Researcher: The binder covers a stretch of beta sheet on ribosome-binding factor A from Bacillota, along with the neighbouring helices and loops.

The target is: MADRIVRISEEVKKEISNIIQNEIKDPRLPSMVSIVSCTVTKDLRYAKVFVSVLGNEEQKKNAISALKSAAGFIRRELGHRVQLRYTPEIHFELDTSIEHGIHINKLLDDAKKEFTE

The starting minibinder is: QSEKEKREIMKEMAYWMYHNYKNARKNGEDDFYFIDVGGEGERHRMFRRMKKEFKRKARKYKNDPEKFDRYMERMLKRLQ

Co-folded model of the target and the binder:
């Protein structure tokens, strides 16, 4: 993979994070969101953005819905902040890998408690 | 009851932050982004407080990830 596209992806991730934190005023977006990864395709057409949301299933659904609704606005703001030939379309997806790790740790903690007590 | 709930919320937040941190570290990233929309209420205040402390410790142990891991493991044990 070219170092340039990795640098672009990191810059896009930084700017998208800033836009979400400072420019989004949607009550469905909780304060406990993290951008896990951002991968921009080599042709600059797409940015795949995985997000982690701390909350129940309803809160996760609301957060991803809010981000998807704002994707056009976020793309426009991104275009003003980065120097790219083409501003990628932004596709938000919910990350499950971090949540899986949290779930396993909780199961292990519960098993330890039951085993020792 | 209320103290038990607070402790469980703190534990959940700490696990979430720590796993996000480890994911960023694994990918060679210098920063991790916990988005704080500035909501109101006890849960949001707890999040902001924990975010501040987490970032402070992560920065303190930036060059010694094993020390950060030990700090986090001790904290999570205390929150059980």
């Amino acid at each position: 993979m070219a170092d340039r596209i990795v640098r672009i992806s990191e810059e896009v991730k930084k700017e998208i994070s800033n836009i979400i934190q400072n420019e989004i005023k949607d009550p469905r977006l909780p304060s406990m969101v993290s951008i896990v990864s951002c991968t921009v395709t080599k042709d600059l057409r797409y940015a795949k953005v995985f997000v982690s949301v701390l909350g129940n299933e309803e809160q996760k659904k609301n957060a991803i819905s809010a981000l998807k609704s704002a994707a056009g606005f976020i793309r426009r703001e991104l275009g003003h902040r980065v120097q790219l030939r083409y501003t990628p379309e932004i596709h938000f997806e919910l990350d499950t890998s971090i949540e899986h790790g949290i779930h396993i740790n909780k199961l292990l903690d519960d098993a330890k408690k039951e085993f020792t007590e | 009851q209320s103290e038990k709930e607070k402790r469980e919320i703190m534990k959940e937040m700490a696990y979430w932050m720590y796993h996000n941190y480890k994911n960023a570290r694994k990918n060679g990233e210098d920063d991790f982004y916990f988005i704080d929309v500035g909501g109101e209420g006890e849960r949001h205040r707890m999040f902001r407080r924990m975010k501040k402390e987490f970032k402070r410790k992560a920065r303190k142990y930036k060059n010694d990830p094993e020390k950060f891991d030990r700090y986090m493991e001790r904290m999570l044990k205390r929150l059980q």

Modeller: All structures here are computed, and each change in binding is a model's assessment of the interface rather than a measurement.

Researcher: The first trial swaps two helical binder residues, M13G/R43G. M13 rests on target L54, and R43 on target M32. What happens?

Modeller: Computed binding goes down, and the binder cannot be placed reliably. Glycine removes both side chains and may also loosen the helices.

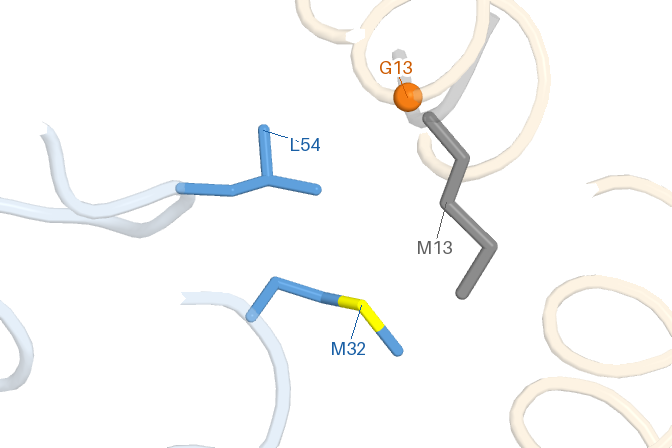
M13G near target M32 and L54, with the old side chain gray, the new orange and target residues blue. The close-ups each come from a single predicted structure, whose polar contacts are dashed; the description keeps to bonds found in a majority of the models.

Researcher: What about Y15R/Y33F? Helical Y15 touches target I102 and N105 and hydrogen-bonds to D109. Y33, on the binder's strand, lies against target K13, K14 and S17.

Modeller: The pair is predicted to be neutral. R15 only grazes the target, while F33 keeps the tyrosine's contacts, suggesting that hydroxyl is dispensable.

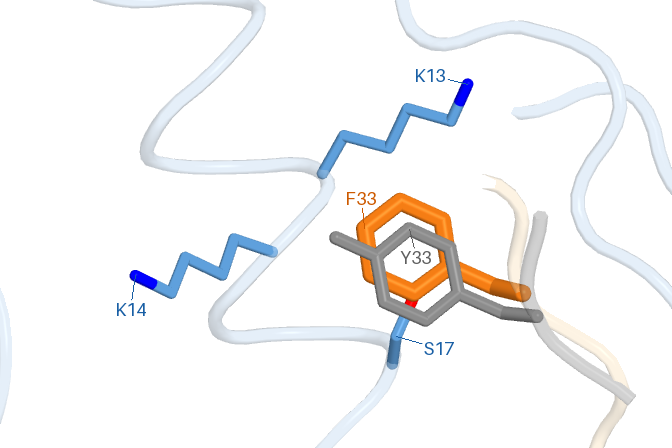
Y33F beside target K13, K14 and S17.

Researcher: And N20K/I35V? In the first helix, N20 hydrogen-bonds to target S34 and touches I98. Strand residue I35 meets target I20, Q21 and V33, pairing backbones with V33.

Modeller: A large predicted loss, with no dependable structure. Lysine may be too long for its site, or valine too short.

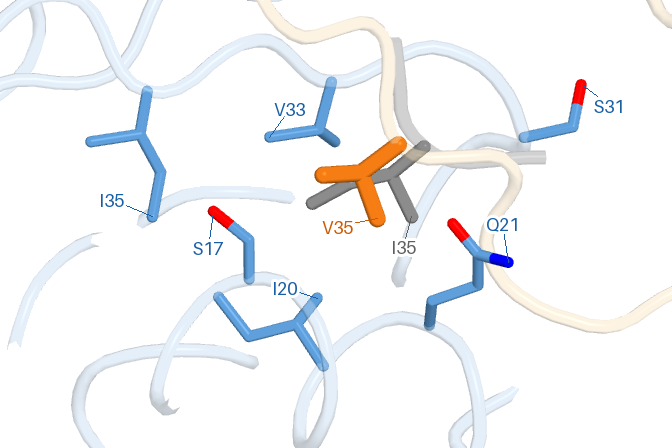
Binder I35V near target I20, Q21 and V33.

Researcher: In W16T/R43H, helical W16 spans target M32, V33, S34, S52, L54 and I102, hydrogen-bonding to S52. R43 touches target M32. How does this fare?

Modeller: It is expected to hurt badly, and the binder's placement becomes uncertain. Threonine probably cannot cover the surface that tryptophan does, though R43H may contribute.

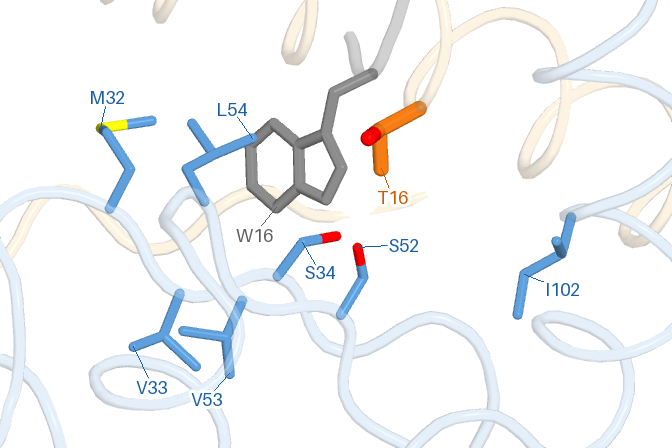
W16T among target M32, S34, S52 and L54.

Researcher: Y33R/I35E changes the strand where it meets target K13, K14 and S17, then I20, Q21 and V33. The result?

Modeller: It is computed to be unfavorable, without a trustworthy binding arrangement. Plausibly, arginine repels the target lysines and glutamate suits the hydrophobic patch poorly.

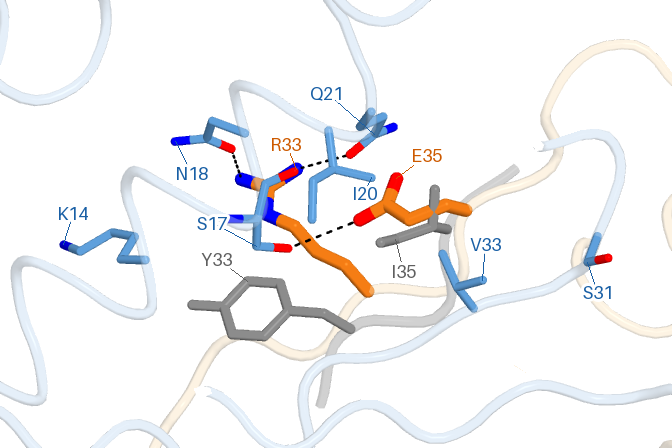
Y33R/I35E near target K14, S17, I20 and V33.

Researcher: What of Y15E/V37H? Y15 contacts target I102, N105 and D109, while V37, in the loop after the strand, touches target L29.

Modeller: Computed binding holds level. E15 loses steady contact, while H37 reaches target I24, K25, L29 and S31, with hydrogen bonds to the I24 and S31 backbones. The effects could be small or could cancel.

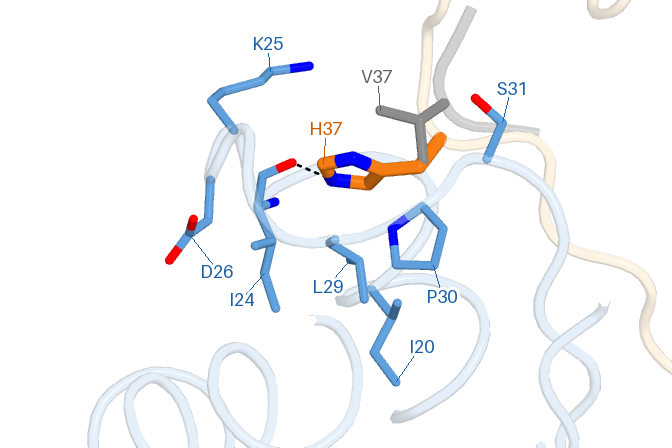
V37H beside target I24, K25, L29 and S31.

Researcher: And Y15R/N20S, replacing that same tyrosine and the asparagine bonded to target S34?

Modeller: No real change is predicted. R15 brushes target I102, and S20 brushes target S34 and I98, so neither original side chain seems essential. The starting design is still the parent sequence.

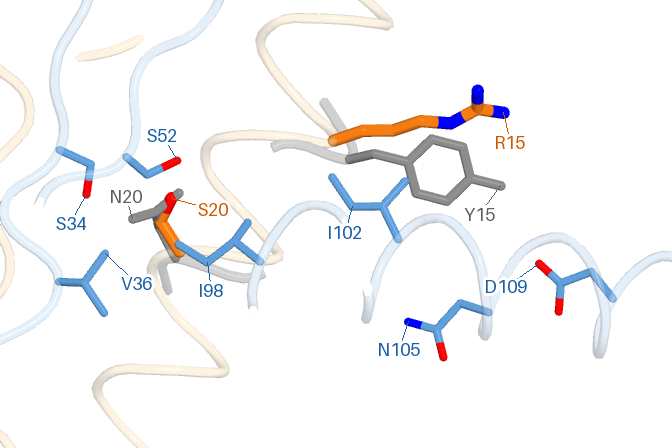
Y15R/N20S near target S34, I98 and I102.

Researcher: F32V/V37F alters the loops flanking the strand. F32 has no steady partner, and V37 touches target L29. What follows?

Modeller: A predicted gain, and both swaps enter the parent sequence. F37 nestles against target I24, L29, V33 and L67 and pairs backbones with D26, while V32 only skims target S34. The larger ring probably fills a hydrophobic patch better, although neither swap is tested alone.

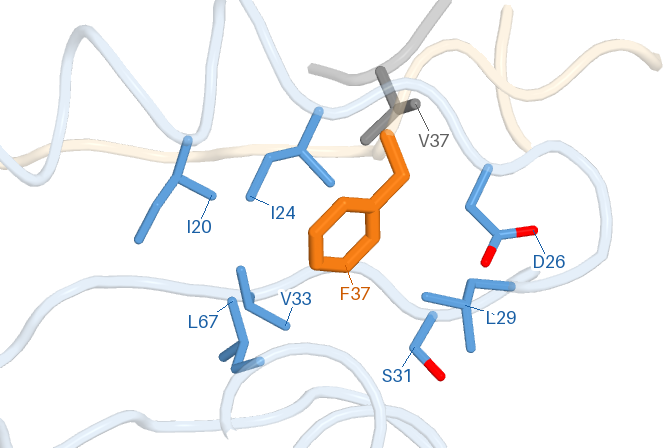
V37F among target I24, L29, V33 and L67.

Researcher: How about E29W/F37E? Loop residue E29 forms a salt bridge with target K13, and F37 occupies that hydrophobic patch.

Modeller: Computed binding falls sharply. W29 lies against target E10 and K13 without the salt bridge, and E37 touches target Q21 and L29. Losing the charge pair, the ring's burial or both could explain it.

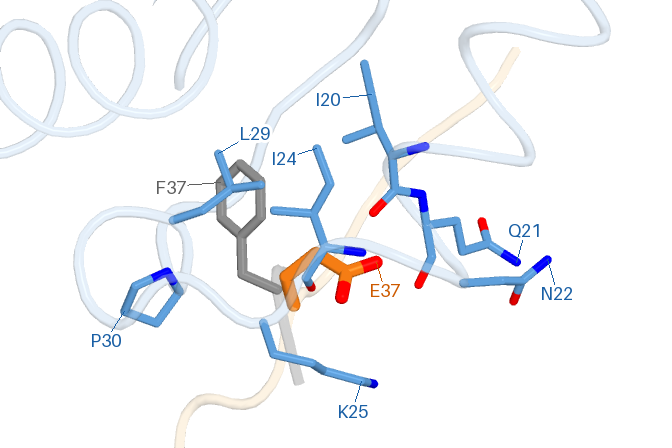
F37E near target Q21, I24 and L29.

Researcher: In N20D/I35R, N20 touches target S34, and binder I35 sits against target I20, Q21, V33 and I35. What is predicted?

Modeller: A large loss in computed binding, with no reliable placement. Burying either new charge could be costly.

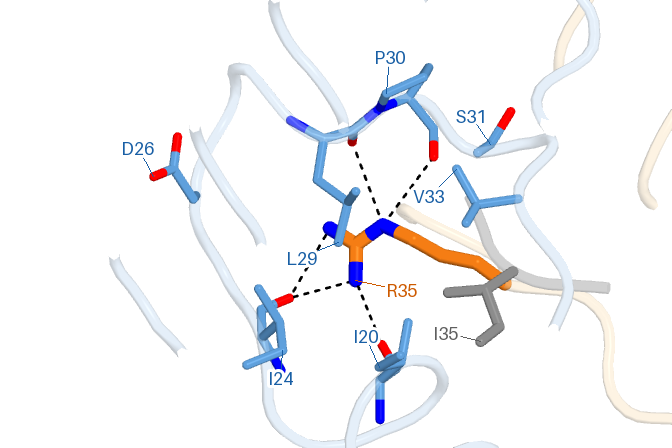
Binder I35R near target I20, L29 and V33.

Researcher: And Y15A/R43F? Y15 now only grazes target I102 and N105, while R43 rests on target M32.

Modeller: This is predicted to be deleterious. A15 has no steady contact, and F43 still meets target M32. Those modest contact changes do not explain the loss.

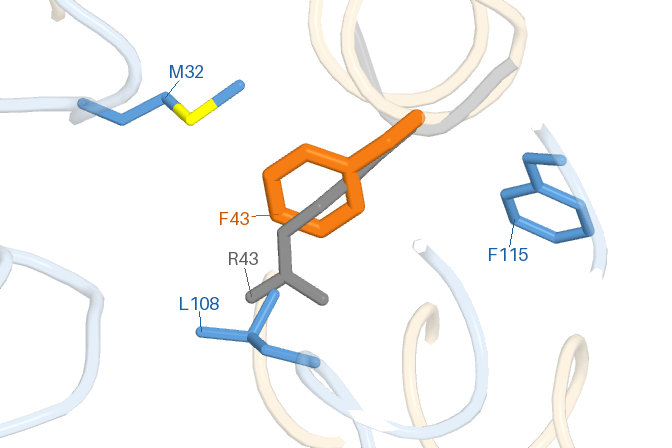
R43F near target M32, L108 and F115, with the old binder laid onto the new pose.

Researcher: What about N20S/N23R in the first helix? N20 touches target S34, and N23 scarcely reaches target S97.

Modeller: Computed binding goes up, and both swaps are kept. S20 hydrogen-bonds to target S34. R23 lies along target V36, forms a salt bridge with D95 and hydrogen-bonds to S97. Since N20S appears in an earlier neutral pair, arginine's reach and charge are the likelier cause, though this is not isolated.

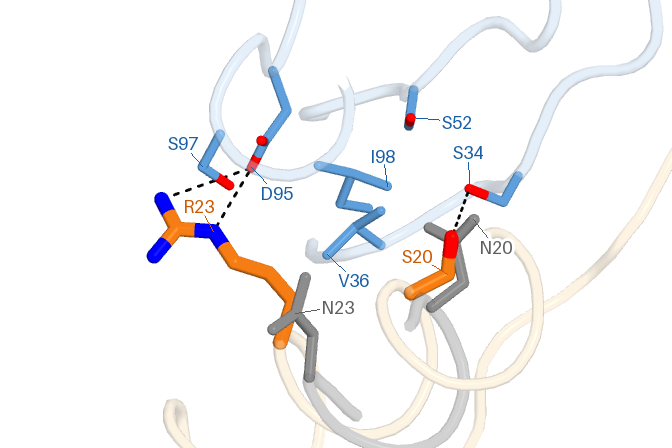
N20S/N23R beside target S34, V36, D95 and S97.

Researcher: And Y33K/H44F? Y33 contacts target K13, K14, S17 and I35. H44, in the second helix, touches target P30 and M32.

Modeller: The pair is expected to hurt. F44 keeps the histidine's partners. K33 keeps its backbone pairing but packs only against target S17, and binder K51 loses a hydrogen bond to target Q21. A ring probably suits the target's lysine stems better than another positive charge does.

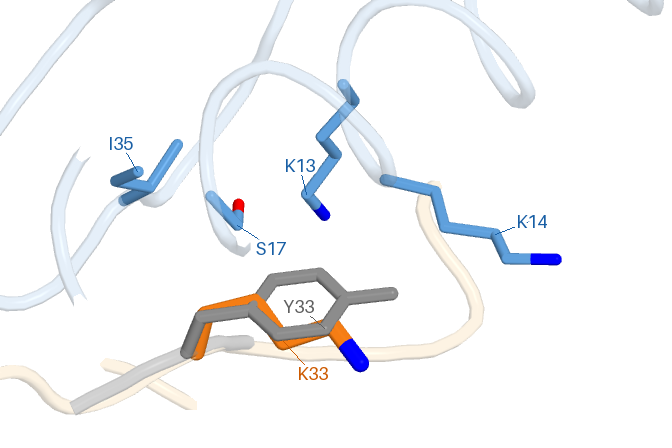
Y33K beside target K13, K14, S17 and I35.

Researcher: D31S/G39K changes two loop residues. The D31 backbone hydrogen-bonds to target K13, and G39 has no steady partner. How does it fare?

Modeller: It is predicted to be beneficial and becomes the parent sequence. Binder S31 keeps the backbone bond, and K39 adds a hydrogen bond to the backbone of target Q21. E29 gains one to target S37, while F37 trades target D26 and L67 for I20. The added bonds may help, but the swaps cannot be separated.

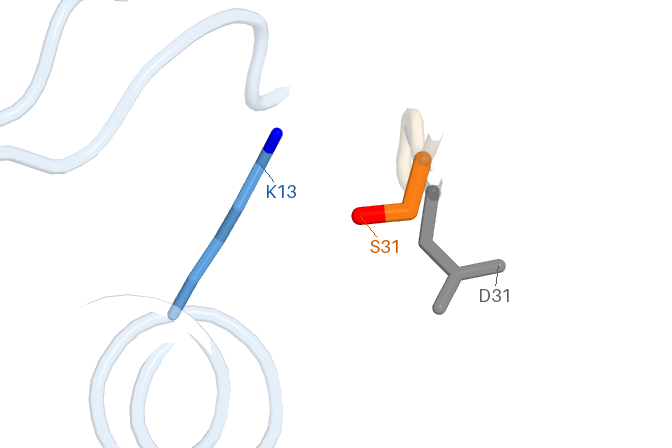
Binder D31S beside target K13.

Researcher: What of H19Q/D36F? Helical H19 rests on target I98, and strand residue D36 on target M32.

Modeller: Computed binding stays about the same. Q19 retains its partner, and F36 covers target S31 and M32. Contacts elsewhere come and go, perhaps offsetting the extra packing.

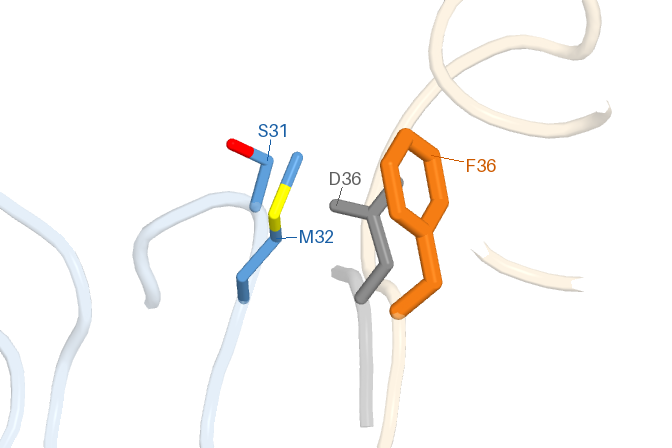
D36F beside target S31 and M32.

Researcher: And M13S/D36P? M13 now touches target M32 and L54, and D36 also meets that M32.

Modeller: It is computed to be strongly unfavorable. Both new residues make only glancing contact, and K39 loses its bond to target Q21. Serine gives up hydrophobic bulk, while proline may distort the strand.

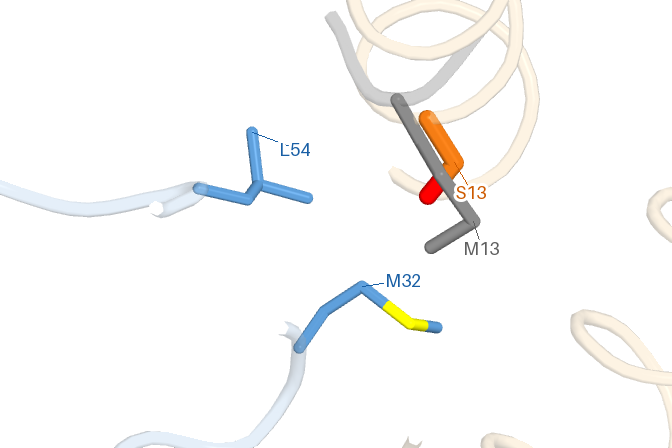
M13S near target M32 and L54.

Researcher: E12D/Y15A shortens two side chains in the first helix. E12 touches target L54, and Y15 touches target I102 and bonds to its backbone. The outcome?

Modeller: It is predicted to be neutral, although D12 hardly reaches target L54 and A15 loses steady contact. These contacts seem dispensable, which points tentatively to R43F in the earlier Y15A/R43F loss.

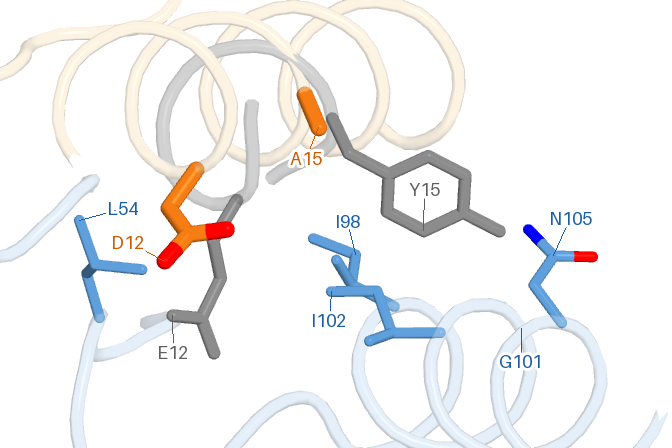
E12D/Y15A near target L54 and I102.

Researcher: How about H19Q/Y21M? H19 touches target I98, while Y21, on the same helix, has no steady target partner.

Modeller: Binding is expected to be essentially unchanged. Q19 still meets target I98, and M21 stays out of the interface, which probably explains the tolerance.

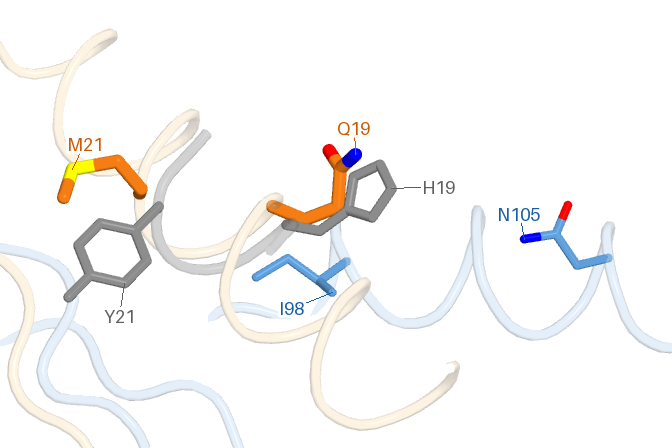
H19Q/Y21M with target I98 and N105.

Researcher: And H19Q/E29Q? H19 touches target I98. E29 has its salt bridge to target K13 and hydrogen bonds to S37 and the C38 backbone.

Modeller: Neither a gain nor a loss is predicted. Q19 keeps its contact, and Q29 hydrogen-bonds to target K13 and the C38 backbone, so a neutral polar group apparently can replace the charge.

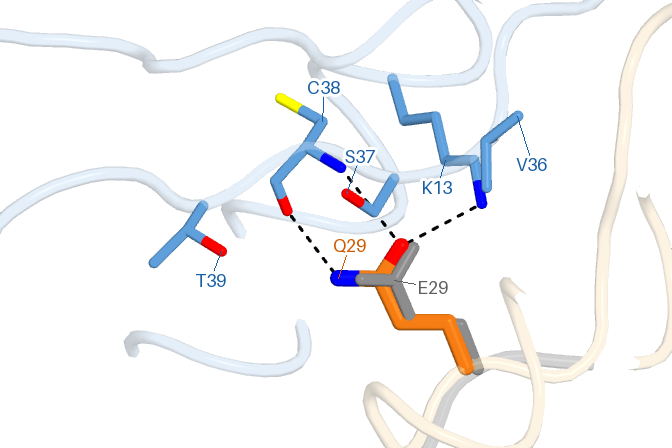
E29Q beside target K13, S37 and C38.

Researcher: Which design comes out best?

Modeller: The one carrying N20S/N23R/D31S/F32V/V37F/G39K, with a confidently modelled interface and a large predicted gain over the start.

Its sequence is: QSEKEKREIMKEMAYWMYHSYKRARKNGEDSVYFIDFGKEGERHRMFRRMKKEFKRKARKYKNDPEKFDRYMERMLKRLQ

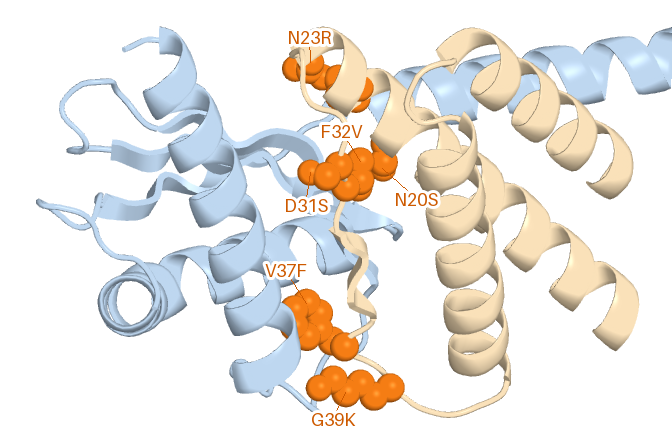
The final complex, with the target pale blue, the binder pale orange and side chains that differ from the start as orange spheres.

Researcher: What does this target want from a binder?

Modeller: The predictions favor a strand that pairs with the target backbone and presents an aromatic ring at binder position 33 against target K13 and K14, isoleucine at 35, and phenylalanine just beyond at 37, near target I20 and V33. From the helices, W16, M13 and R43 cover the patch around target M32 and L54.

Around that core, they favor polar partners: a small residue at binder position 20 for target S34, arginine at 23 for target D95, glutamate or glutamine at 29 for target K13, and lysine at 39 for the target Q21 backbone. Binder positions 12, 15, 19 and 21 look more tolerant.

Because the swaps come in pairs, individual assignments remain inferences. Within that limit, the predictions argue against shrinking binder M13 or W16, placing charges at 20, 33, 35 or 37, and putting glycine in the contacting helices or proline in the strand.